Mutating an antibody Fv against the KH domain of ribosomal protein uS3

The surface this Fv covered ran from an exposed beta-strand edge across the neighbouring helices and loops of its target, the type-2 KH domain of Pseudomonas aeruginosa small ribosomal subunit protein uS3. All structures and binding effects described here were computed, and none was measured.

Target sequence: VREYLQDKLKSASVSRIDIHRPAQTARITIHTARPGIVIGKKGEDVEKLRQDLTKQMGVPVHINIEEIR

Starting Fv: VH: QVQLVESGGGVVRPGRSLRLSCAASGFTFLVYSMNWVRQAPGKGLEWVAYINDDGNEKYYRDSVKGRFTISRDDSKNTLYLQMNSLRTEDTAVYYCARSYNFTIRRRGGYQEFDVWGLGTTVTVSS VL: DIVMTQSPLSLSVTPGEPASISCRSSQSLVLDEDNSILDWYLQKPGHSPQLLIYLASNRASGVPDRFSGSGSGTEYTLKISRVEAEDVGVYYCMQGIEDSVTFGQGTKLEIK

Numbering is sequential along each chain, and antibody residues are marked heavy or light. In the starting model, heavy CDR3 paired backbone to backbone with target Ile63, Ile65 and Glu67. Heavy CDR1 and CDR2 lay near target His62 and Arg27, while light CDR1 met target Gly36 and Ile39. Each mutant was made from, and compared with, the best design so far, called the template.

1. Heavy Phe102→Met left computed binding about the same. The phenylalanine had packed against target Val46 and Ile63, whereas methionine lay against Ile39 and Ile65, and heavy Thr103 lost its backbone hydrogen bond to target Ile65. One set of hydrophobic contacts seemed to replace another, and the template was kept.

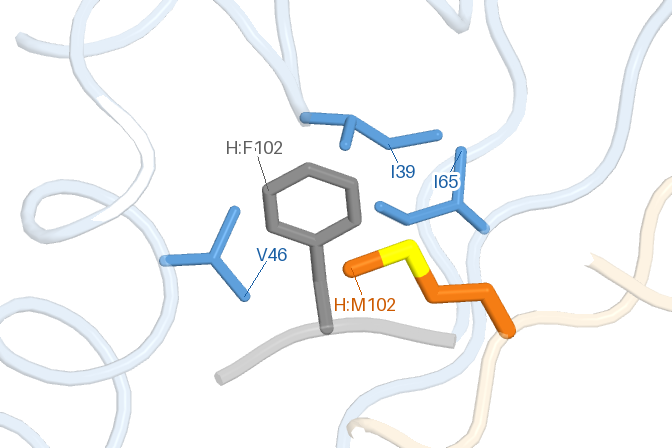
Heavy Phe102→Met near target Ile39, Val46 and Ile65, with the old binder overlaid on the new pose, the old side chain gray, the new one orange and target residues blue. Only one of the repeated predictions is pictured each time, with dashes for its possible hydrogen bonds; the discussion ignores those that don't recur across predictions.

2. Heavy Asn101→Pro made no real difference to predicted binding. Asparagine's backbone hydrogen bond to target His62 gave way to proline packing against target Arg50 and His62 and a backbone pairing with Ile63. Heavy Val31 meanwhile stopped packing against that histidine, so gains and losses may have cancelled. The mutation was not adopted.

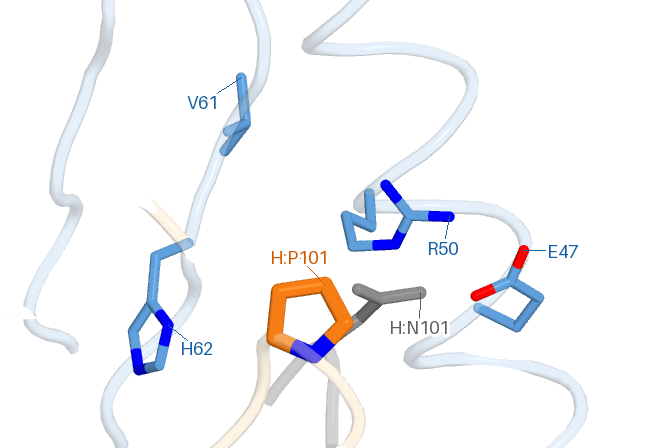
Heavy Asn101→Pro with target Glu47, Arg50, Val61 and His62.

3. Heavy Val31→Gln was a far poorer predicted binder and was dropped. Valine had rested against target His62 and hydrogen-bonded to it through the backbone. The mutant could not be placed reliably, so its contacts are unknown, but a long polar side chain may fit badly where a compact one sat.

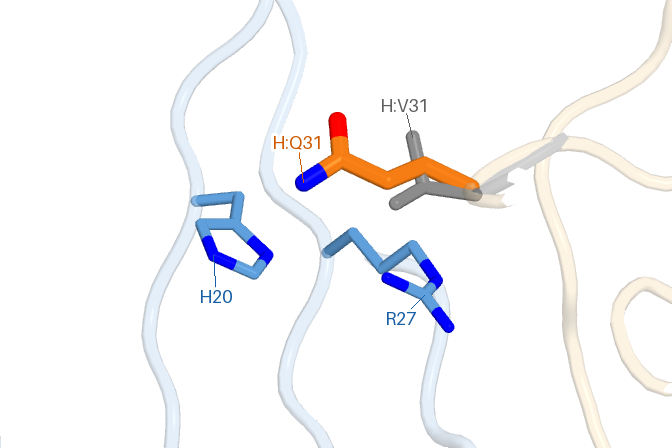
Heavy Val31→Gln with target His20 and Arg27, the old binder overlaid on the new pose.

4. With heavy Thr103→Leu, computed binding probably went down, and the template stood. Threonine had sat within the strand pairing, its backbone bonded to target Ile63 and Ile65. No dependable binding geometry emerged for leucine, leaving only the guess that this spot suits a small polar side chain.

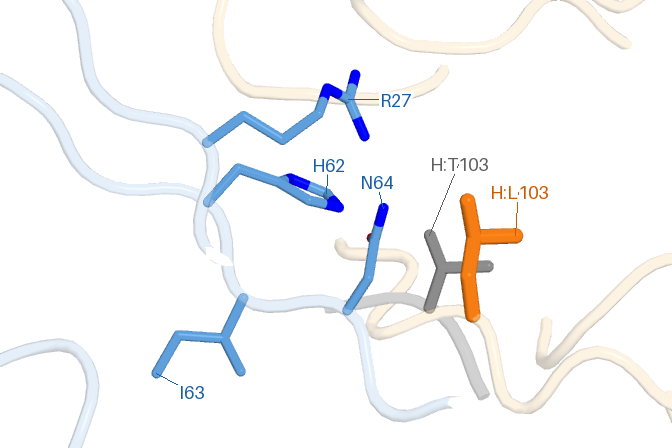
Heavy Thr103→Leu beside target Arg27, His62, Ile63 and Asn64.

5. Heavy Asn101→Asp + heavy Arg106→Lys + light Asn35→Leu gave a poorer predicted binder, which was discarded. In the template, heavy Asn101 had bonded to target His62, heavy Arg106 had formed a salt bridge with target Glu67, and light Asn35 had contacted target Ile39 and Gly40. The new complex was too uncertain to interpret, and no single mutation could be blamed.

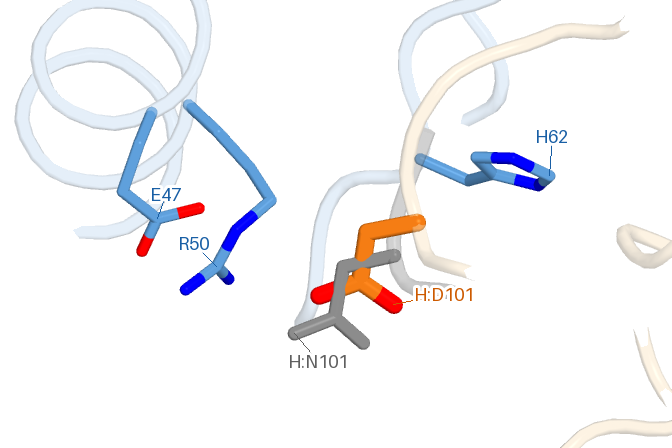
Heavy Asn101→Asp with target Glu47, Arg50 and His62.

6. Heavy Tyr100→Gly + heavy Asn101→Pro + light Asn35→Pro raised computed binding and became the template. Heavy Tyr100 had only grazed target Glu47 and His62, and glycine made no lasting contact. Heavy Pro101 packed against target Arg50. Light Pro35 gave up a hydrogen bond to the target Gly40 backbone but lay against Gly36 as well as Ile39. Heavy Thr103 also gained a hydrogen bond to target Asn64, and light Asp34 reached target Lys41. The prolines may have steadied their loops, but heavy Pro101 alone had been neutral, so the gain seemed to need at least one of its companions.

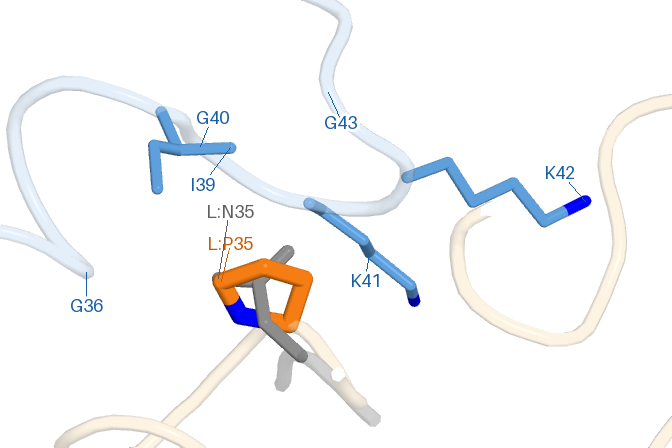
Light Asn35→Pro beside target Gly36 and the stretch from Ile39 to Gly43.

7. Heavy Phe102→Trp was a better predicted binder and was carried forward. Tryptophan kept the phenylalanine's contacts with target Val46 and Ile63 and added Ile39. Its larger ring system probably spanned this hydrophobic patch between helices and strand, whereas methionine had merely shifted from one part of the patch to another.

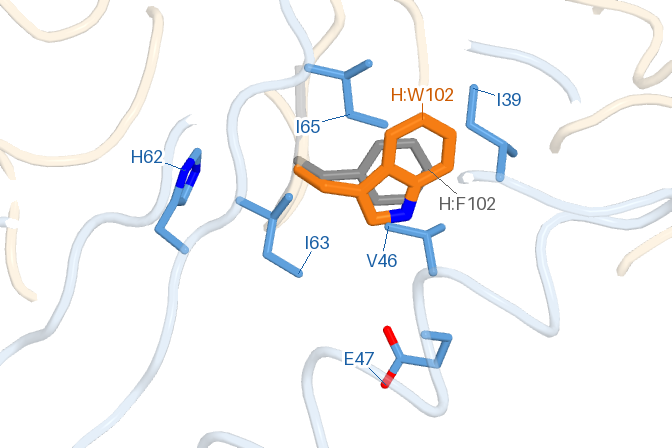
Heavy Phe102→Trp among target Ile39, Val46, Ile63 and Ile65.

8. For heavy Trp102→Ala + heavy Thr103→Val + light Glu33→Trp, computed binding went down, so none was kept. Alanine retained only target Val46 from the hydrophobic patch. Valine preserved the backbone pairing but, lacking a hydroxyl, simply touched target Asn64 where threonine had hydrogen-bonded. Light Trp33 hardly reached target Arg34, the glutamate's salt-bridge partner. Any of these losses could have contributed.

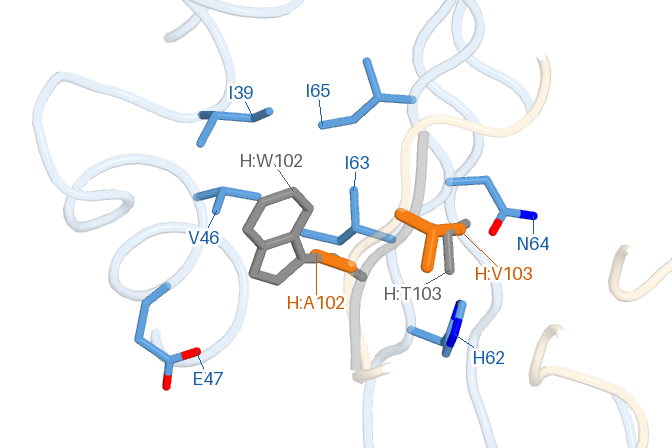
Heavy Trp102→Ala + heavy Thr103→Val with target Ile39, Val46, Ile63 and Asn64.

9. Heavy Tyr32→His came out about level in predicted binding, and tyrosine stayed. It had packed against target His62, while the smaller histidine found no stable partner. Either that contact mattered little or changes elsewhere compensated, such as a new salt bridge from heavy Asp54 to target Arg27.

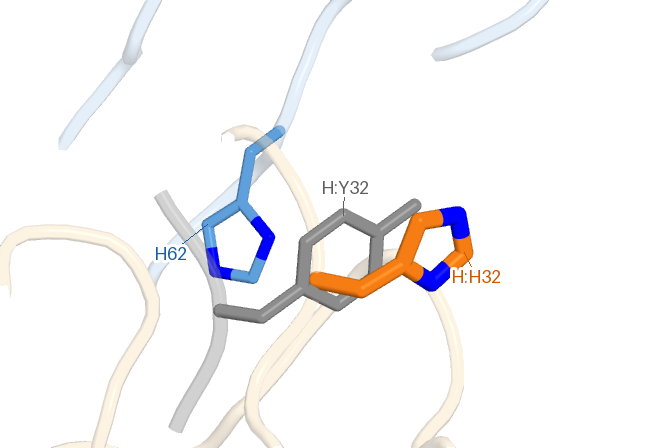
Heavy Tyr32→His next to target His62.

10. After heavy Arg107→Val, computed binding was essentially unchanged, and the template was retained. Arginine had formed a salt bridge with target Glu67, and valine made no persistent contact. That charge pair appeared dispensable, although new bonds from heavy Asp53 and Asp54 to target His62 and Arg27 may have masked a cost.

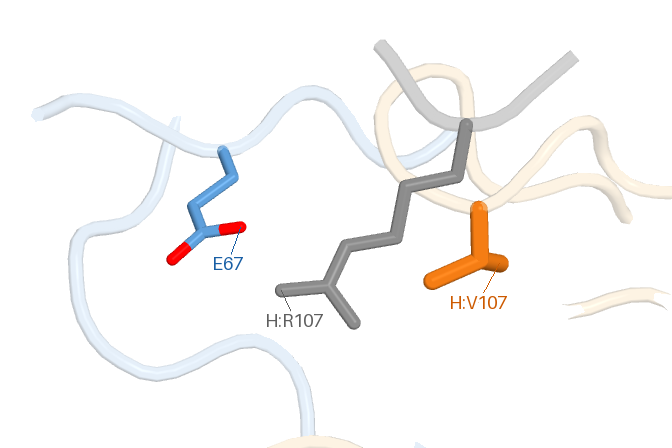
Heavy Arg107→Val with target Glu67.

11. Heavy Asp53→Tyr was probably a poorer predicted binder and was set aside. This CDR2 aspartate had made a salt bridge with target Arg27 and a hydrogen bond to Asn64. Tyrosine replaced both with packing against those residues and target His62, suggesting that this polar face prefers a complementary charge to extra bulk.

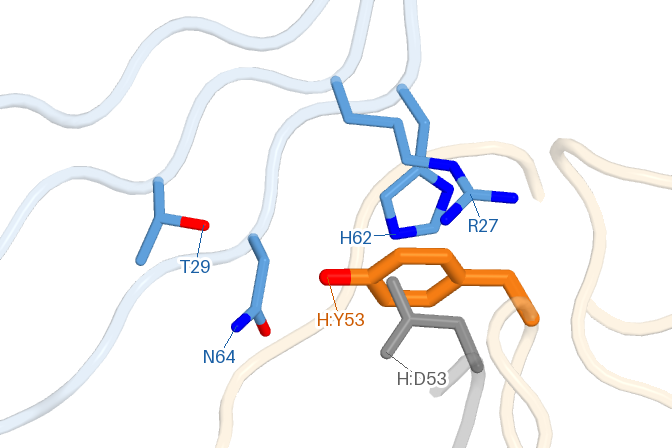
Heavy Asp53→Tyr facing target Arg27, Thr29, His62 and Asn64.

12. Heavy Val31→Thr + heavy Thr103→Phe + light Asp34→Ser lowered computed binding and was not kept. Heavy Thr31 touched target Thr25 and His62 but lacked valine's backbone bond to the histidine. Heavy Phe103 held the strand pairing while losing the hydrogen bond to target Asn64, and light Ser34 still met target Lys41. Heavy Pro101 also came away from target Arg50. The result fitted a preference for threonine at heavy 103 without isolating it.

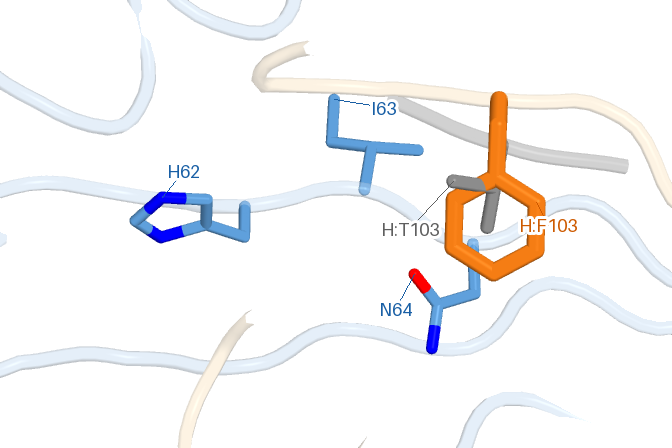
Heavy Thr103→Phe with target His62, Ile63 and Asn64.

13. Light Asp32→Glu was neither a better nor a poorer predicted binder, so aspartate remained. Both residues touched target Pro35 and hydrogen-bonded to the Gly36 backbone, and the longer glutamate added a salt bridge with target Arg34. Such bridges often yield little because the charges must shed water, which may have applied here.

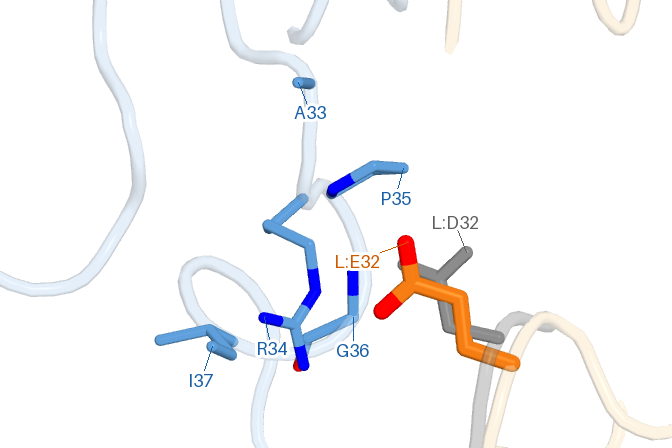
Light Asp32→Glu near target Arg34, Pro35 and Gly36.

14. Light Leu31→Trp sent computed binding down and was dropped. Leucine and tryptophan both packed against target Pro35, so the added bulk found no new partner. Heavy Arg107 moved near the like-charged target Arg69, but that had also happened in the neutral mutant 9. The contacts did not clearly explain the loss.

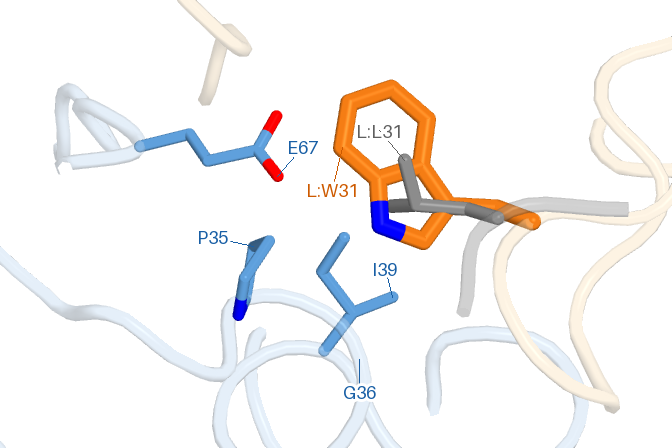
Light Leu31→Trp with target Pro35, Gly36, Ile39 and Glu67.

15. Heavy Arg105→Val produced a poorer predicted binder, leaving the template as it was. Valine kept the packing against target Asn64 and Glu66 and the backbone bond to Ile65, and even added one to Glu67. The cost may have come from removing a positive charge beside target Glu66, which now also had the acidic heavy Glu57 nearby.

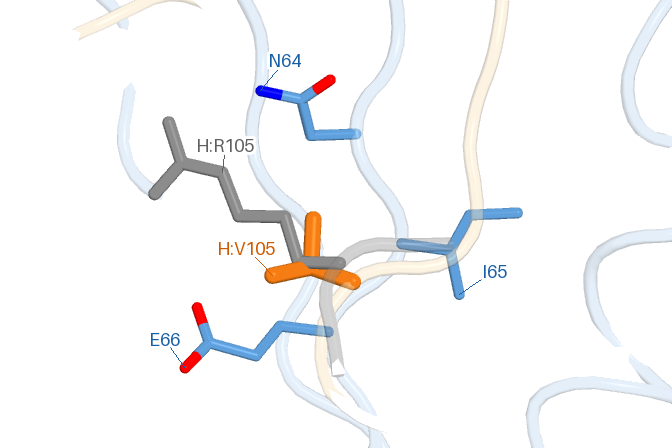
Heavy Arg105→Val alongside target Asn64, Ile65 and Glu66.

16. With light Ile37→Phe, computed binding went up, and the mutation was kept. Isoleucine had made no consistent target contact, and phenylalanine only brushed target Ile39. The salt bridge from heavy Asp54 to target Arg27 appeared too, but it had also turned up in neutral and poorer mutants. The ring may have supported the surrounding loops, though the contacts alone did not account for the gain.

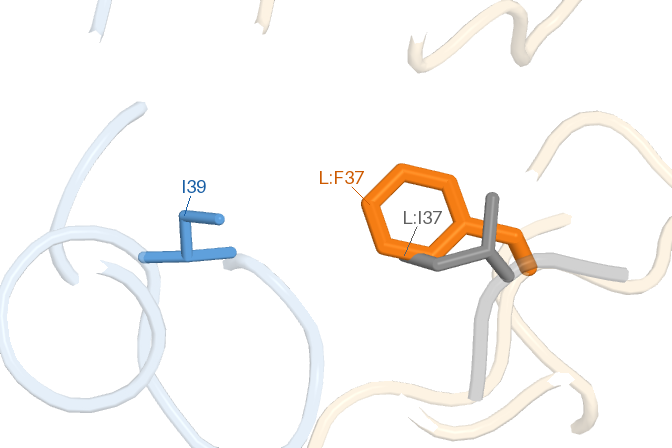
Light Ile37→Phe near target Ile39.

The best design overall was mutant 16, carrying heavy Tyr100→Gly + heavy Asn101→Pro + heavy Phe102→Trp + light Asn35→Pro + light Ile37→Phe. It was a far better predicted binder than the starting Fv, with an interface modelled at moderate confidence.

Final Fv: VH: QVQLVESGGGVVRPGRSLRLSCAASGFTFLVYSMNWVRQAPGKGLEWVAYINDDGNEKYYRDSVKGRFTISRDDSKNTLYLQMNSLRTEDTAVYYCARSGPWTIRRRGGYQEFDVWGLGTTVTVSS VL: DIVMTQSPLSLSVTPGEPASISCRSSQSLVLDEDPSFLDWYLQKPGHSPQLLIYLASNRASGVPDRFSGSGSGTEYTLKISRVEAEDVGVYYCMQGIEDSVTFGQGTKLEIK

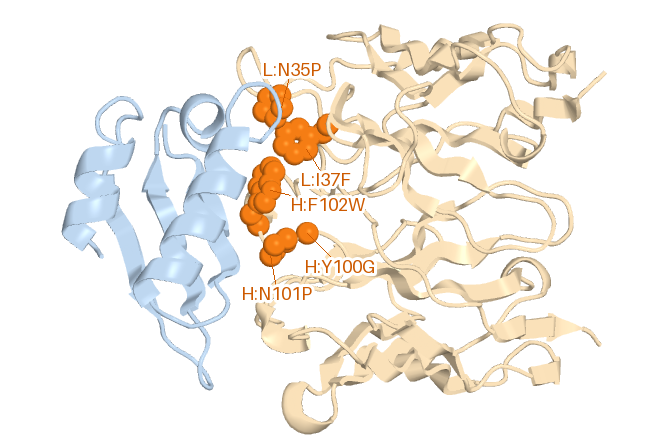
The whole final complex, with the target pale blue, the binder pale orange and side chains that differ from the start as orange spheres.

Against this target, the predictions favored a heavy CDR3 whose backbone paired with target Ile63 and Ile65 and whose side chains matched their surroundings. That meant tryptophan at heavy 102 over target Ile39, Val46 and Ile63, arginine at heavy 105 beside target Glu66, and probably threonine at heavy 103 to hydrogen-bond with target Asn64. Around this core they favored compact valine at heavy 31, leucine at light 31, phenylalanine at light 37 and probably aspartate at heavy 53 opposite target Arg27. Glycine at heavy 100 and prolines at heavy 101 and light 35 were supported only as a set.

The predictions argued against glutamine at heavy 31, tryptophan at light 31 and valine at heavy 105, and less firmly against trading the polar bonds at heavy 53 and 103 for packing. Adding or removing a salt bridge at light 32 or heavy 107 barely moved computed binding.